# Nanobody mutants against holo-[acyl-carrier-protein] synthase

Target, holo-[acyl-carrier-protein] synthase: MIIGVGIDVVDIARFGETLHRTPALLDRLFTEEERGLGIASLAARFATKEALAKALGAPVGLHWTDARVVTNDDGKPSLEIGGSVQARANDLGVDSFHVSMSHDAGVASAIVIAEG

Starting nanobody binder, numbered sequentially: QVQLVETGGGLVQPGGSLRLSCTASGFTFSEYFMNWVRQAPGKGLEWLSGIDDDGSSAYYADSVKGRFTISRDNAKNTLYLQMNSLQPDDTAVYFCAKAARLGKPVTEGDKGAIWGQGTQVTVSS

Predicted starting complex, target first:
Amino acid sequence: MIIGVGIDVVDIARFGETLHRTPALLDRLFTEEERGLGIASLAARFATKEALAKALGAPVGLHWTDARVVTNDDGKPSLEIGGSVQARANDLGVDSFHVSMSHDAGVASAIVIAEG
Amino acid sequence: QVQLVETGGGLVQPGGSLRLSCTASGFTFSEYFMNWVRQAPGKGLEWLSGIDDDGSSAYYADSVKGRFTISRDNAKNTLYLQMNSLQPDDTAVYFCAKAARLGKPVTEGDKGAIWGQGTQVTVSS
């Protein structure tokens, strides 16, 4: 059963400027494993995390680093969650996620579907 | 396993040109900011250039700006450095590198950074 759906869109250049101006945001928004990615890929991850929050009902208190976007050998994205994100997912009865993300034409986009 | 392999080095006369290539495997090359660095004989590492994961923006050290051009072909998992107007001071081993963290200089001893074995460029008469 679908419990929630979230979509988000991020301007890649503006996102990059924000990270440059405020380097501490890289630490706040991304896990150590994600921080080596390029701007377009980080924008897609941020869009994914925003979409995840929306799929979980946009609650207060989610920590961005409690979710990590991972890709398999074919580049297919999936989510690893813990902490505050795992607790919210448990409260809603979510037991799996579907993720798609992309970037093109200066924009990164993502969709997250929460199932339970 | 993660691997970066540089090619295209050689001996060139002052004022000459070379194009270096770096082929990546073992990671999703198209998702990472990539860098060229060099090490001249008896000196530390010098960052030269970097390029965003989608190739949309490129960055250069003042010492090479206007002479070197970085590019990438994500379909071929390959990073390039076109070097023009080469001078004897450009003599070095050239490495491509994946940094552990976006915006951090790629330097010797940086944990999480991935380096190739390098390709020798020698500029002399």

All structures and binding effects here are predicted by computer, not measured.

## R to A at position 101

Problem: Is the binder predicted to grip more tightly with R to A at position 101?

Solution: No; predicted binding is far weaker, and the start remains the working design. In CDR3, R101 lies against target L26 and forms a salt bridge with D27. Alanine lacks both reach and charge, and the mutant has no reliable pose.

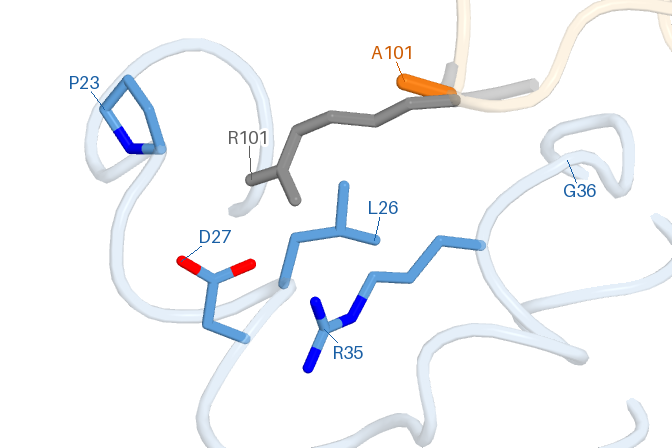
R to A at position 101 (old side chain gray, new orange), with target P23, L26, D27, R35 and G36 in blue. In every panel, a dashed line is a polar contact in that particular model; the text counts only contacts that most of the models share.

## Y to N at position 32

Problem: How does predicted binding shift, if at all, with Y to N at position 32?

Solution: It hardly shifts, so Y32 stays. This CDR1 ring rests on target G36 and L37. Asparagine only grazes these and G38, suggesting that the ring is not indispensable.

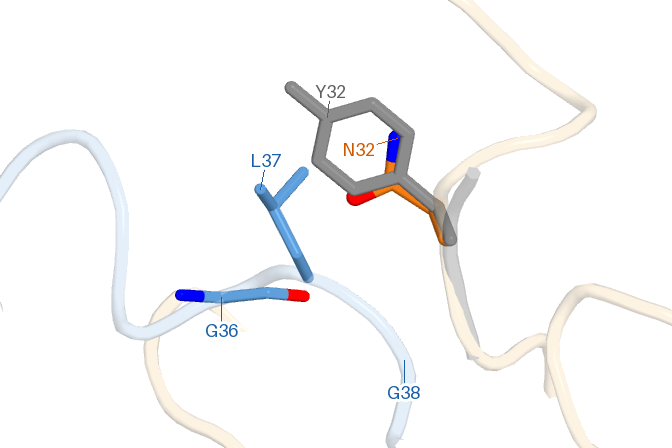
Y to N at position 32, with target G36, L37 and G38.

## S to G at position 30

Problem: Is S to G at position 30 harmful or helpful?

Solution: Neither, by prediction, and S30 stays. Either CDR1 residue just brushes target S41. Elsewhere, binder R101 gains a hydrogen bond to the backbone of target P23, while binder D54 loses its packing against target A40.

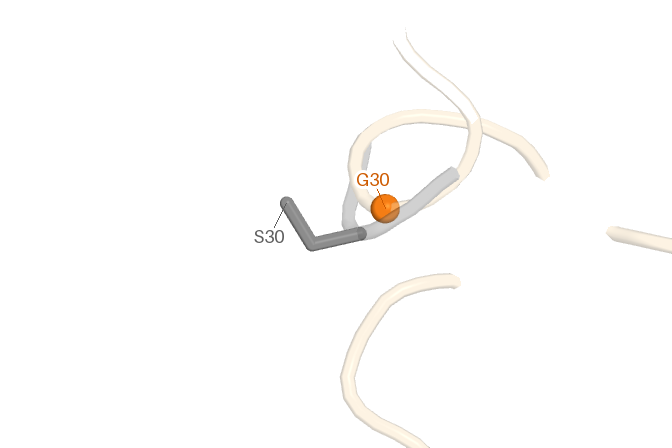
S to G at position 30, with no target residue near enough to draw.

## D to L at position 52

Problem: Does D to L at position 52 make a weaker binder?

Solution: Yes, far weaker as modelled, so D52 stays. This CDR2 residue has no consistent target contact, yet the mutant cannot be placed with confidence. The contacts do not explain this; aspartate may support the loop's shape.

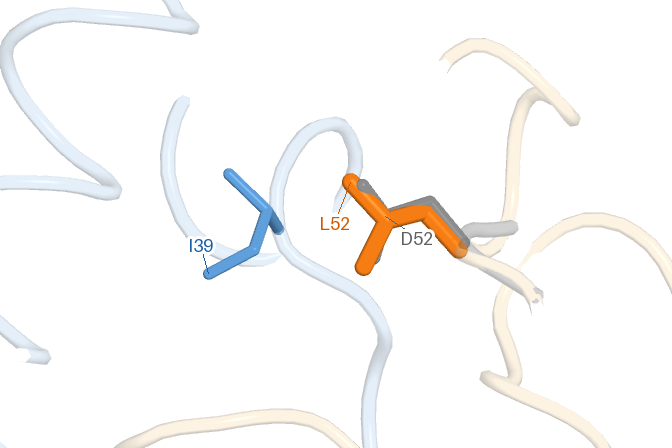
D to L at position 52, overlaid on the earlier pose, with target I39.

## T to V at position 28

Problem: What would you anticipate from T to V at position 28?

Solution: Essentially no predicted change, and T28 stays. In CDR1, threonine skims target T71, and the similarly sized valine skims T71 and N72. The hydroxyl seems to matter little.

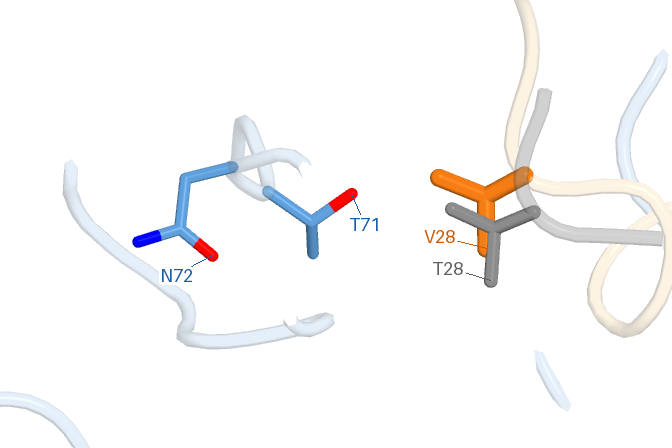
T to V at position 28, with target T71 and N72.

## Y to A at position 32

Problem: With Y to A at position 32, is modelled binding tighter than the working design's?

Solution: No; it is predicted to be weaker, so Y32 stays. Without the ring against target G36 and L37, the pose is uncertain. Since asparagine is tolerated, alanine may be too small or lack a useful polar group.

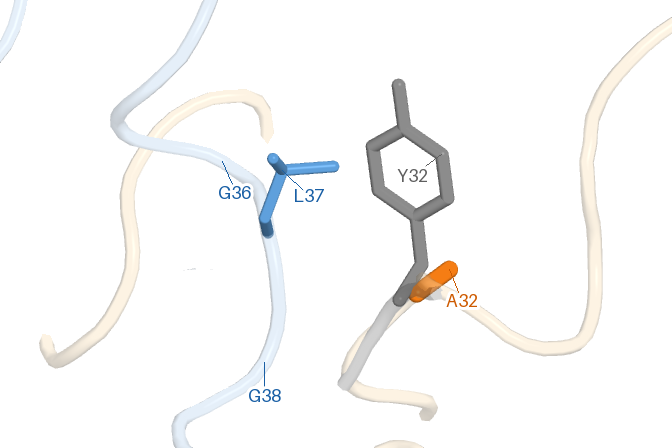
Y to A at position 32, with target G36, L37 and G38.

## E to Q at position 31

Problem: How does binding shift, if at all, with E to Q at position 31?

Solution: Predicted binding shifts downward, and E31 stays. This CDR1 residue packs against target L37 and S41, hydrogen-bonds through its backbone to G38 and S41, and forms a salt bridge with R45. Glutamine keeps the shape but gives no dependable pose, which points to the charge.

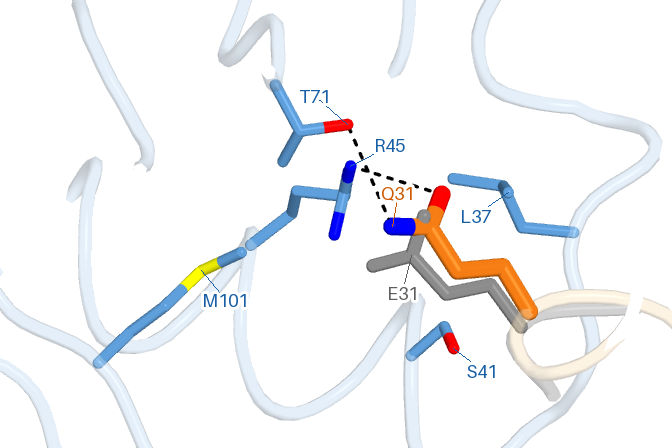
E to Q at position 31, with target L37, S41 and R45.

## E to Y at position 31

Problem: Is E to Y at position 31 harmful or helpful?

Solution: Harmful, by prediction, so E31 stays. No convincing pose emerges. A bulky neutral ring probably cannot reproduce glutamate's fit against target L37 and S41 or its pairing with R45.

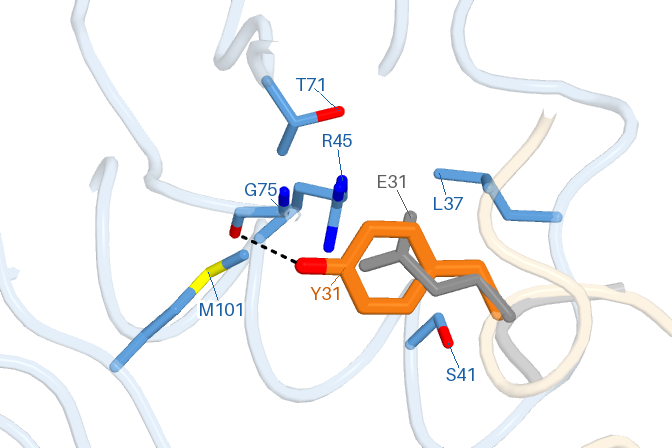
E to Y at position 31, with target L37, S41 and R45.

## D to L at position 53

Problem: Does D to L at position 53 weaken the binder?

Solution: Yes, predicted binding is far weaker, and D53 stays. This CDR2 aspartate sits against target G38 and A40, hydrogen-bonding to the backbone of A40 and S41 and to the S41 side chain. Leucine's side chain cannot make such bonds, a likely reason the mutant has no settled pose.

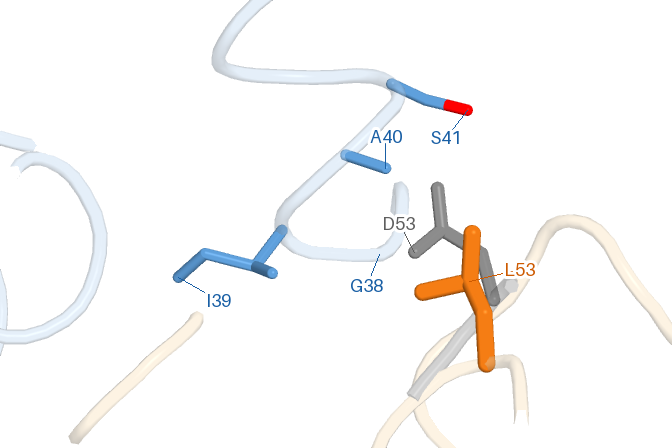
D to L at position 53, with target G38, I39, A40 and S41.

## E to M at position 31

Problem: What outcome would you expect from E to M at position 31?

Solution: A large predicted decline, so E31 stays. The pose is again unreliable. Methionine has the length but no charge for target R45, and it also lacks the polar groups of glutamine and tyrosine, which may be why it fares worse.

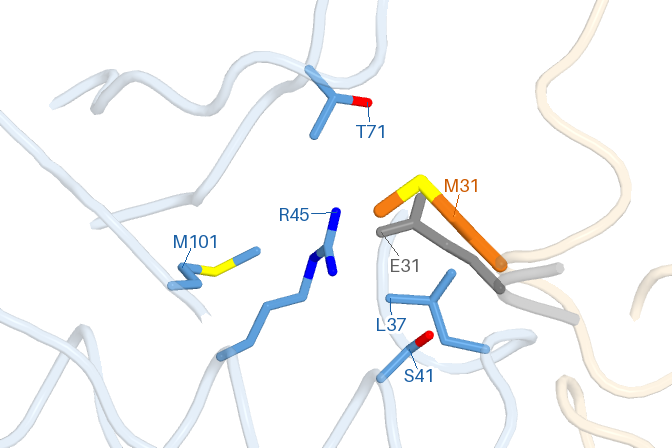
E to M at position 31, with target L37, S41 and R45.

## A to S at position 100

Problem: Is the mutant with A to S at position 100 predicted to bind more tightly?

Solution: Yes, predicted binding is tighter, and S100 enters the working design. Both residues at this CDR3 position only graze target R35 and G36, so the contacts leave the gain unexplained. The hydroxyl might steady the loop.

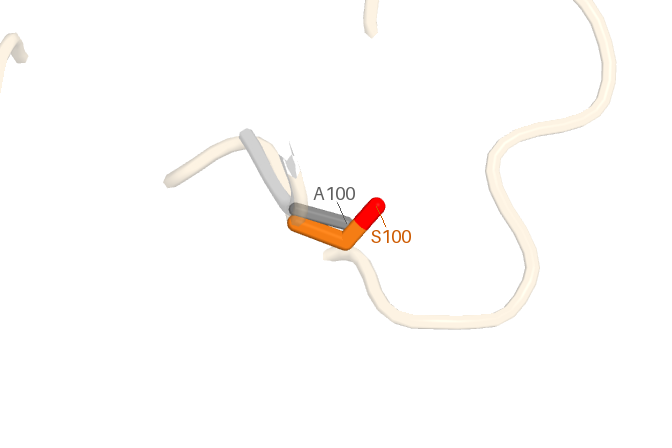
A to S at position 100, with no target residue near enough to draw.

## L to F at position 102

Problem: How does binding shift, if at all, with L to F at position 102?

Solution: Computed binding shifts downward, so L102 stays. This CDR3 leucine touches target I39 and shares a backbone hydrogen bond with R35. Phenylalanine keeps both and adds target L19, L26 and L42. The wider contact does not account for the decline.

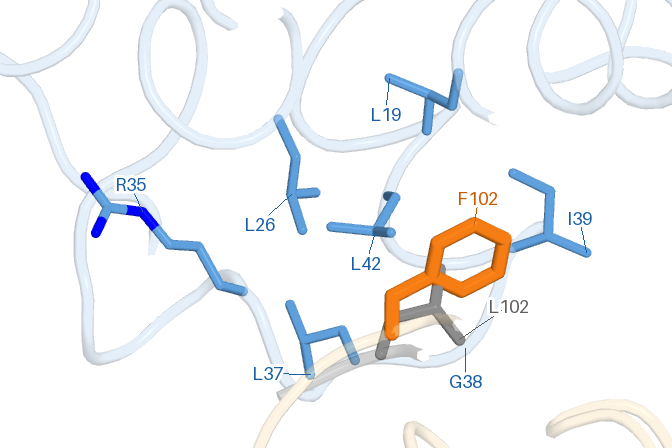
L to F at position 102, with target L19, L26, R35, I39 and L42.

## R to Y at position 101

Problem: Is R to Y at position 101 harmful or helpful?

Solution: Very harmful, by prediction, and R101 stays. Arginine here lies against target L26 and the like-charged R35 while pairing with D27. Tyrosine yields no trustworthy pose, suggesting that bulk cannot replace the salt bridge.

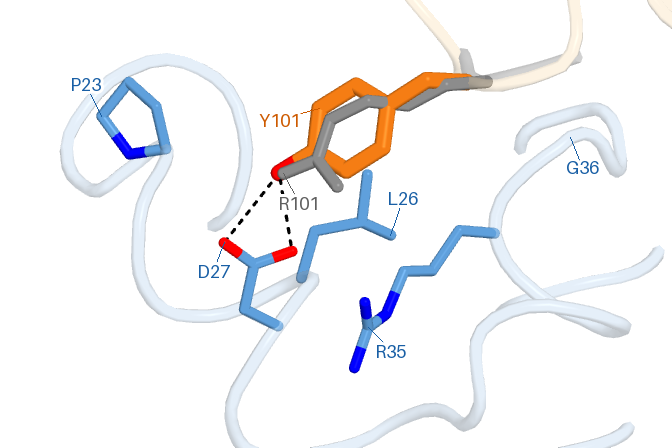
R to Y at position 101, with target L26, D27 and R35.

## F to A at position 33

Problem: Does F to A at position 33 make a weaker binder?

Solution: Not weaker; it is predicted to be stronger, and A33 joins S100 in the working design. Either CDR1 residue scarcely reaches target G38, so the contacts offer no explanation. Removing the ring may give the binder's loops room to settle.

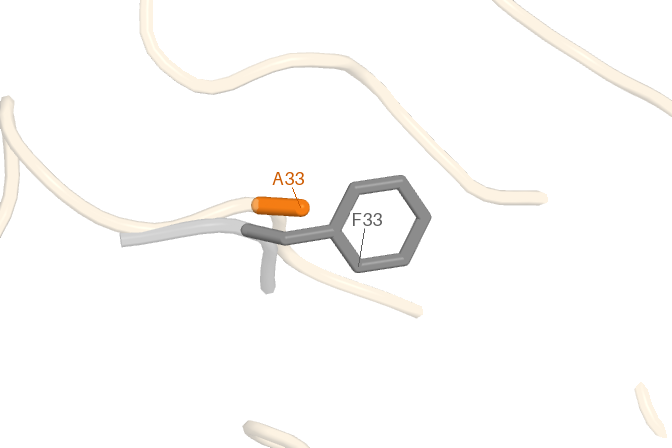
F to A at position 33, with no target residue near enough to draw.

## R to L at position 101

Problem: What would you anticipate from R to L at position 101?

Solution: A steep predicted decline, so R101 stays. Leucine could in principle suit target L26, but it cannot pair with D27, and its pose is uncertain. Hydrophobicity alone appears insufficient.

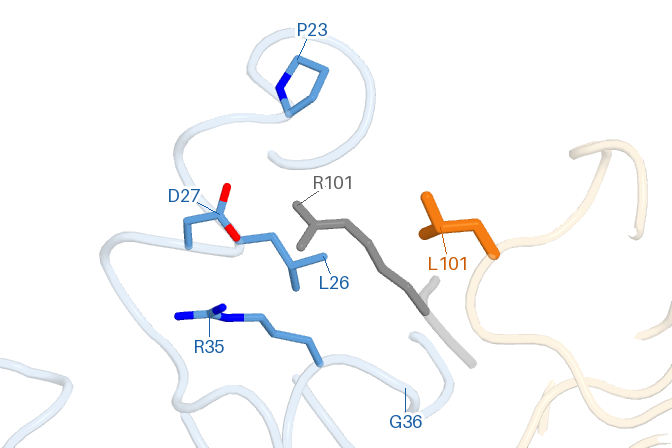
R to L at position 101, overlaid on the earlier pose, with target L26, D27 and R35.

## D to N at position 53

Problem: With D to N at position 53, is modelled binding tighter than the working design's?

Solution: No; predicted binding is far weaker, and D53 stays. Asparagine is about aspartate's size, yet gives no reliable pose. Target A40 and S41 lie at the start of a helix, where exposed backbone NH groups probably favor a negative carboxylate over an amide or leucine.

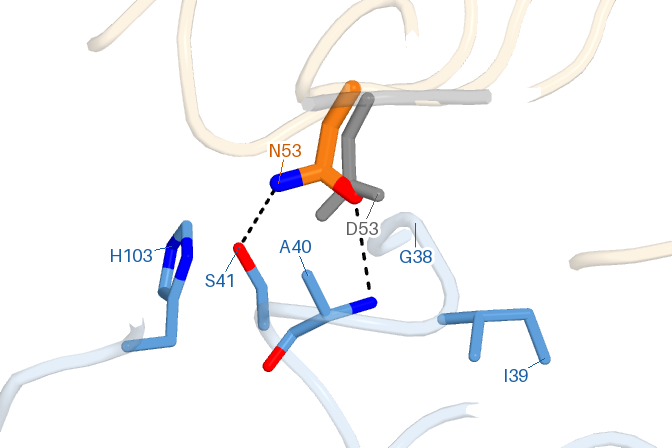
D to N at position 53, with target G38, I39, A40 and S41.

## L to F at position 102, alongside A33

Problem: With A33 in the binder, how does binding shift, if at all, with L to F at position 102?

Solution: Predicted binding shifts upward, and F102 is kept. Leucine contacts target I39 and L42; phenylalanine adds L19, H20 and L26, retaining the backbone hydrogen bond with R35. The ring seems to suit this largely hydrophobic patch. Only binder position 33 differs from the earlier F102 mutant, so the benefit appears to depend on A33, perhaps through reduced crowding.

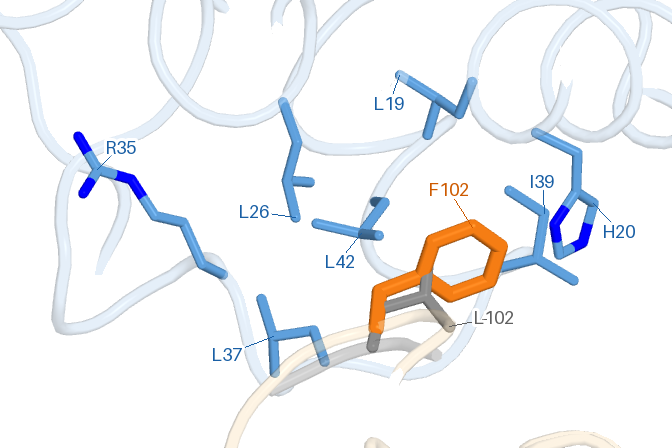
L to F at position 102, with target L19, H20, L26, I39 and L42.

## What this target wants

The best design carries A to S at position 100, F to A at position 33 and L to F at position 102. It is predicted to bind far better than the start, with a confidently modelled interface.

Final sequence: QVQLVETGGGLVQPGGSLRLSCTASGFTFSEYAMNWVRQAPGKGLEWLSGIDDDGSSAYYADSVKGRFTISRDNAKNTLYLQMNSLQPDDTAVYFCAKASRFGKPVTEGDKGAIWGQGTQVTVSS

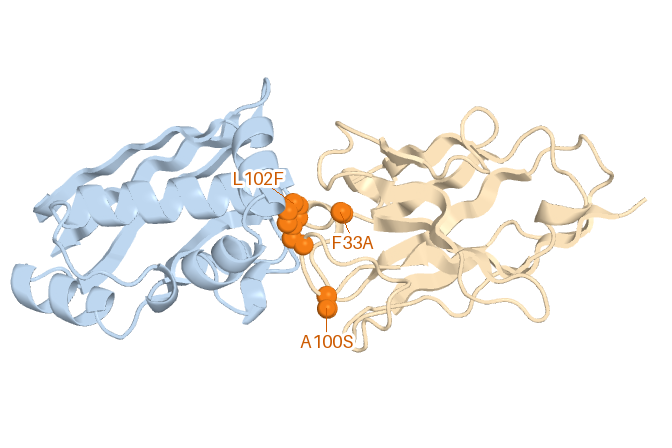
The final complex, with the target pale blue, the binder pale orange and side chains differing from the start as orange spheres.

The predictions favor three charged anchors on the binder: E31 facing target R45, D53 at the helix start around target I39 to S41, and R101 facing target D27. Around them, they favor a small residue at binder position 33, serine over alanine at 100, and phenylalanine at 102 against the hydrophobic patch, provided A33 is present. Position 32 accepts tyrosine or asparagine, while 28 and 30 tolerate the modest replacements tried.

They argue against neutralizing any anchor, even with a look-alike amide, and against alanine at 32 or leucine at 52. They also favor judging each replacement in its context, since added contacts alone do not ensure better predicted binding.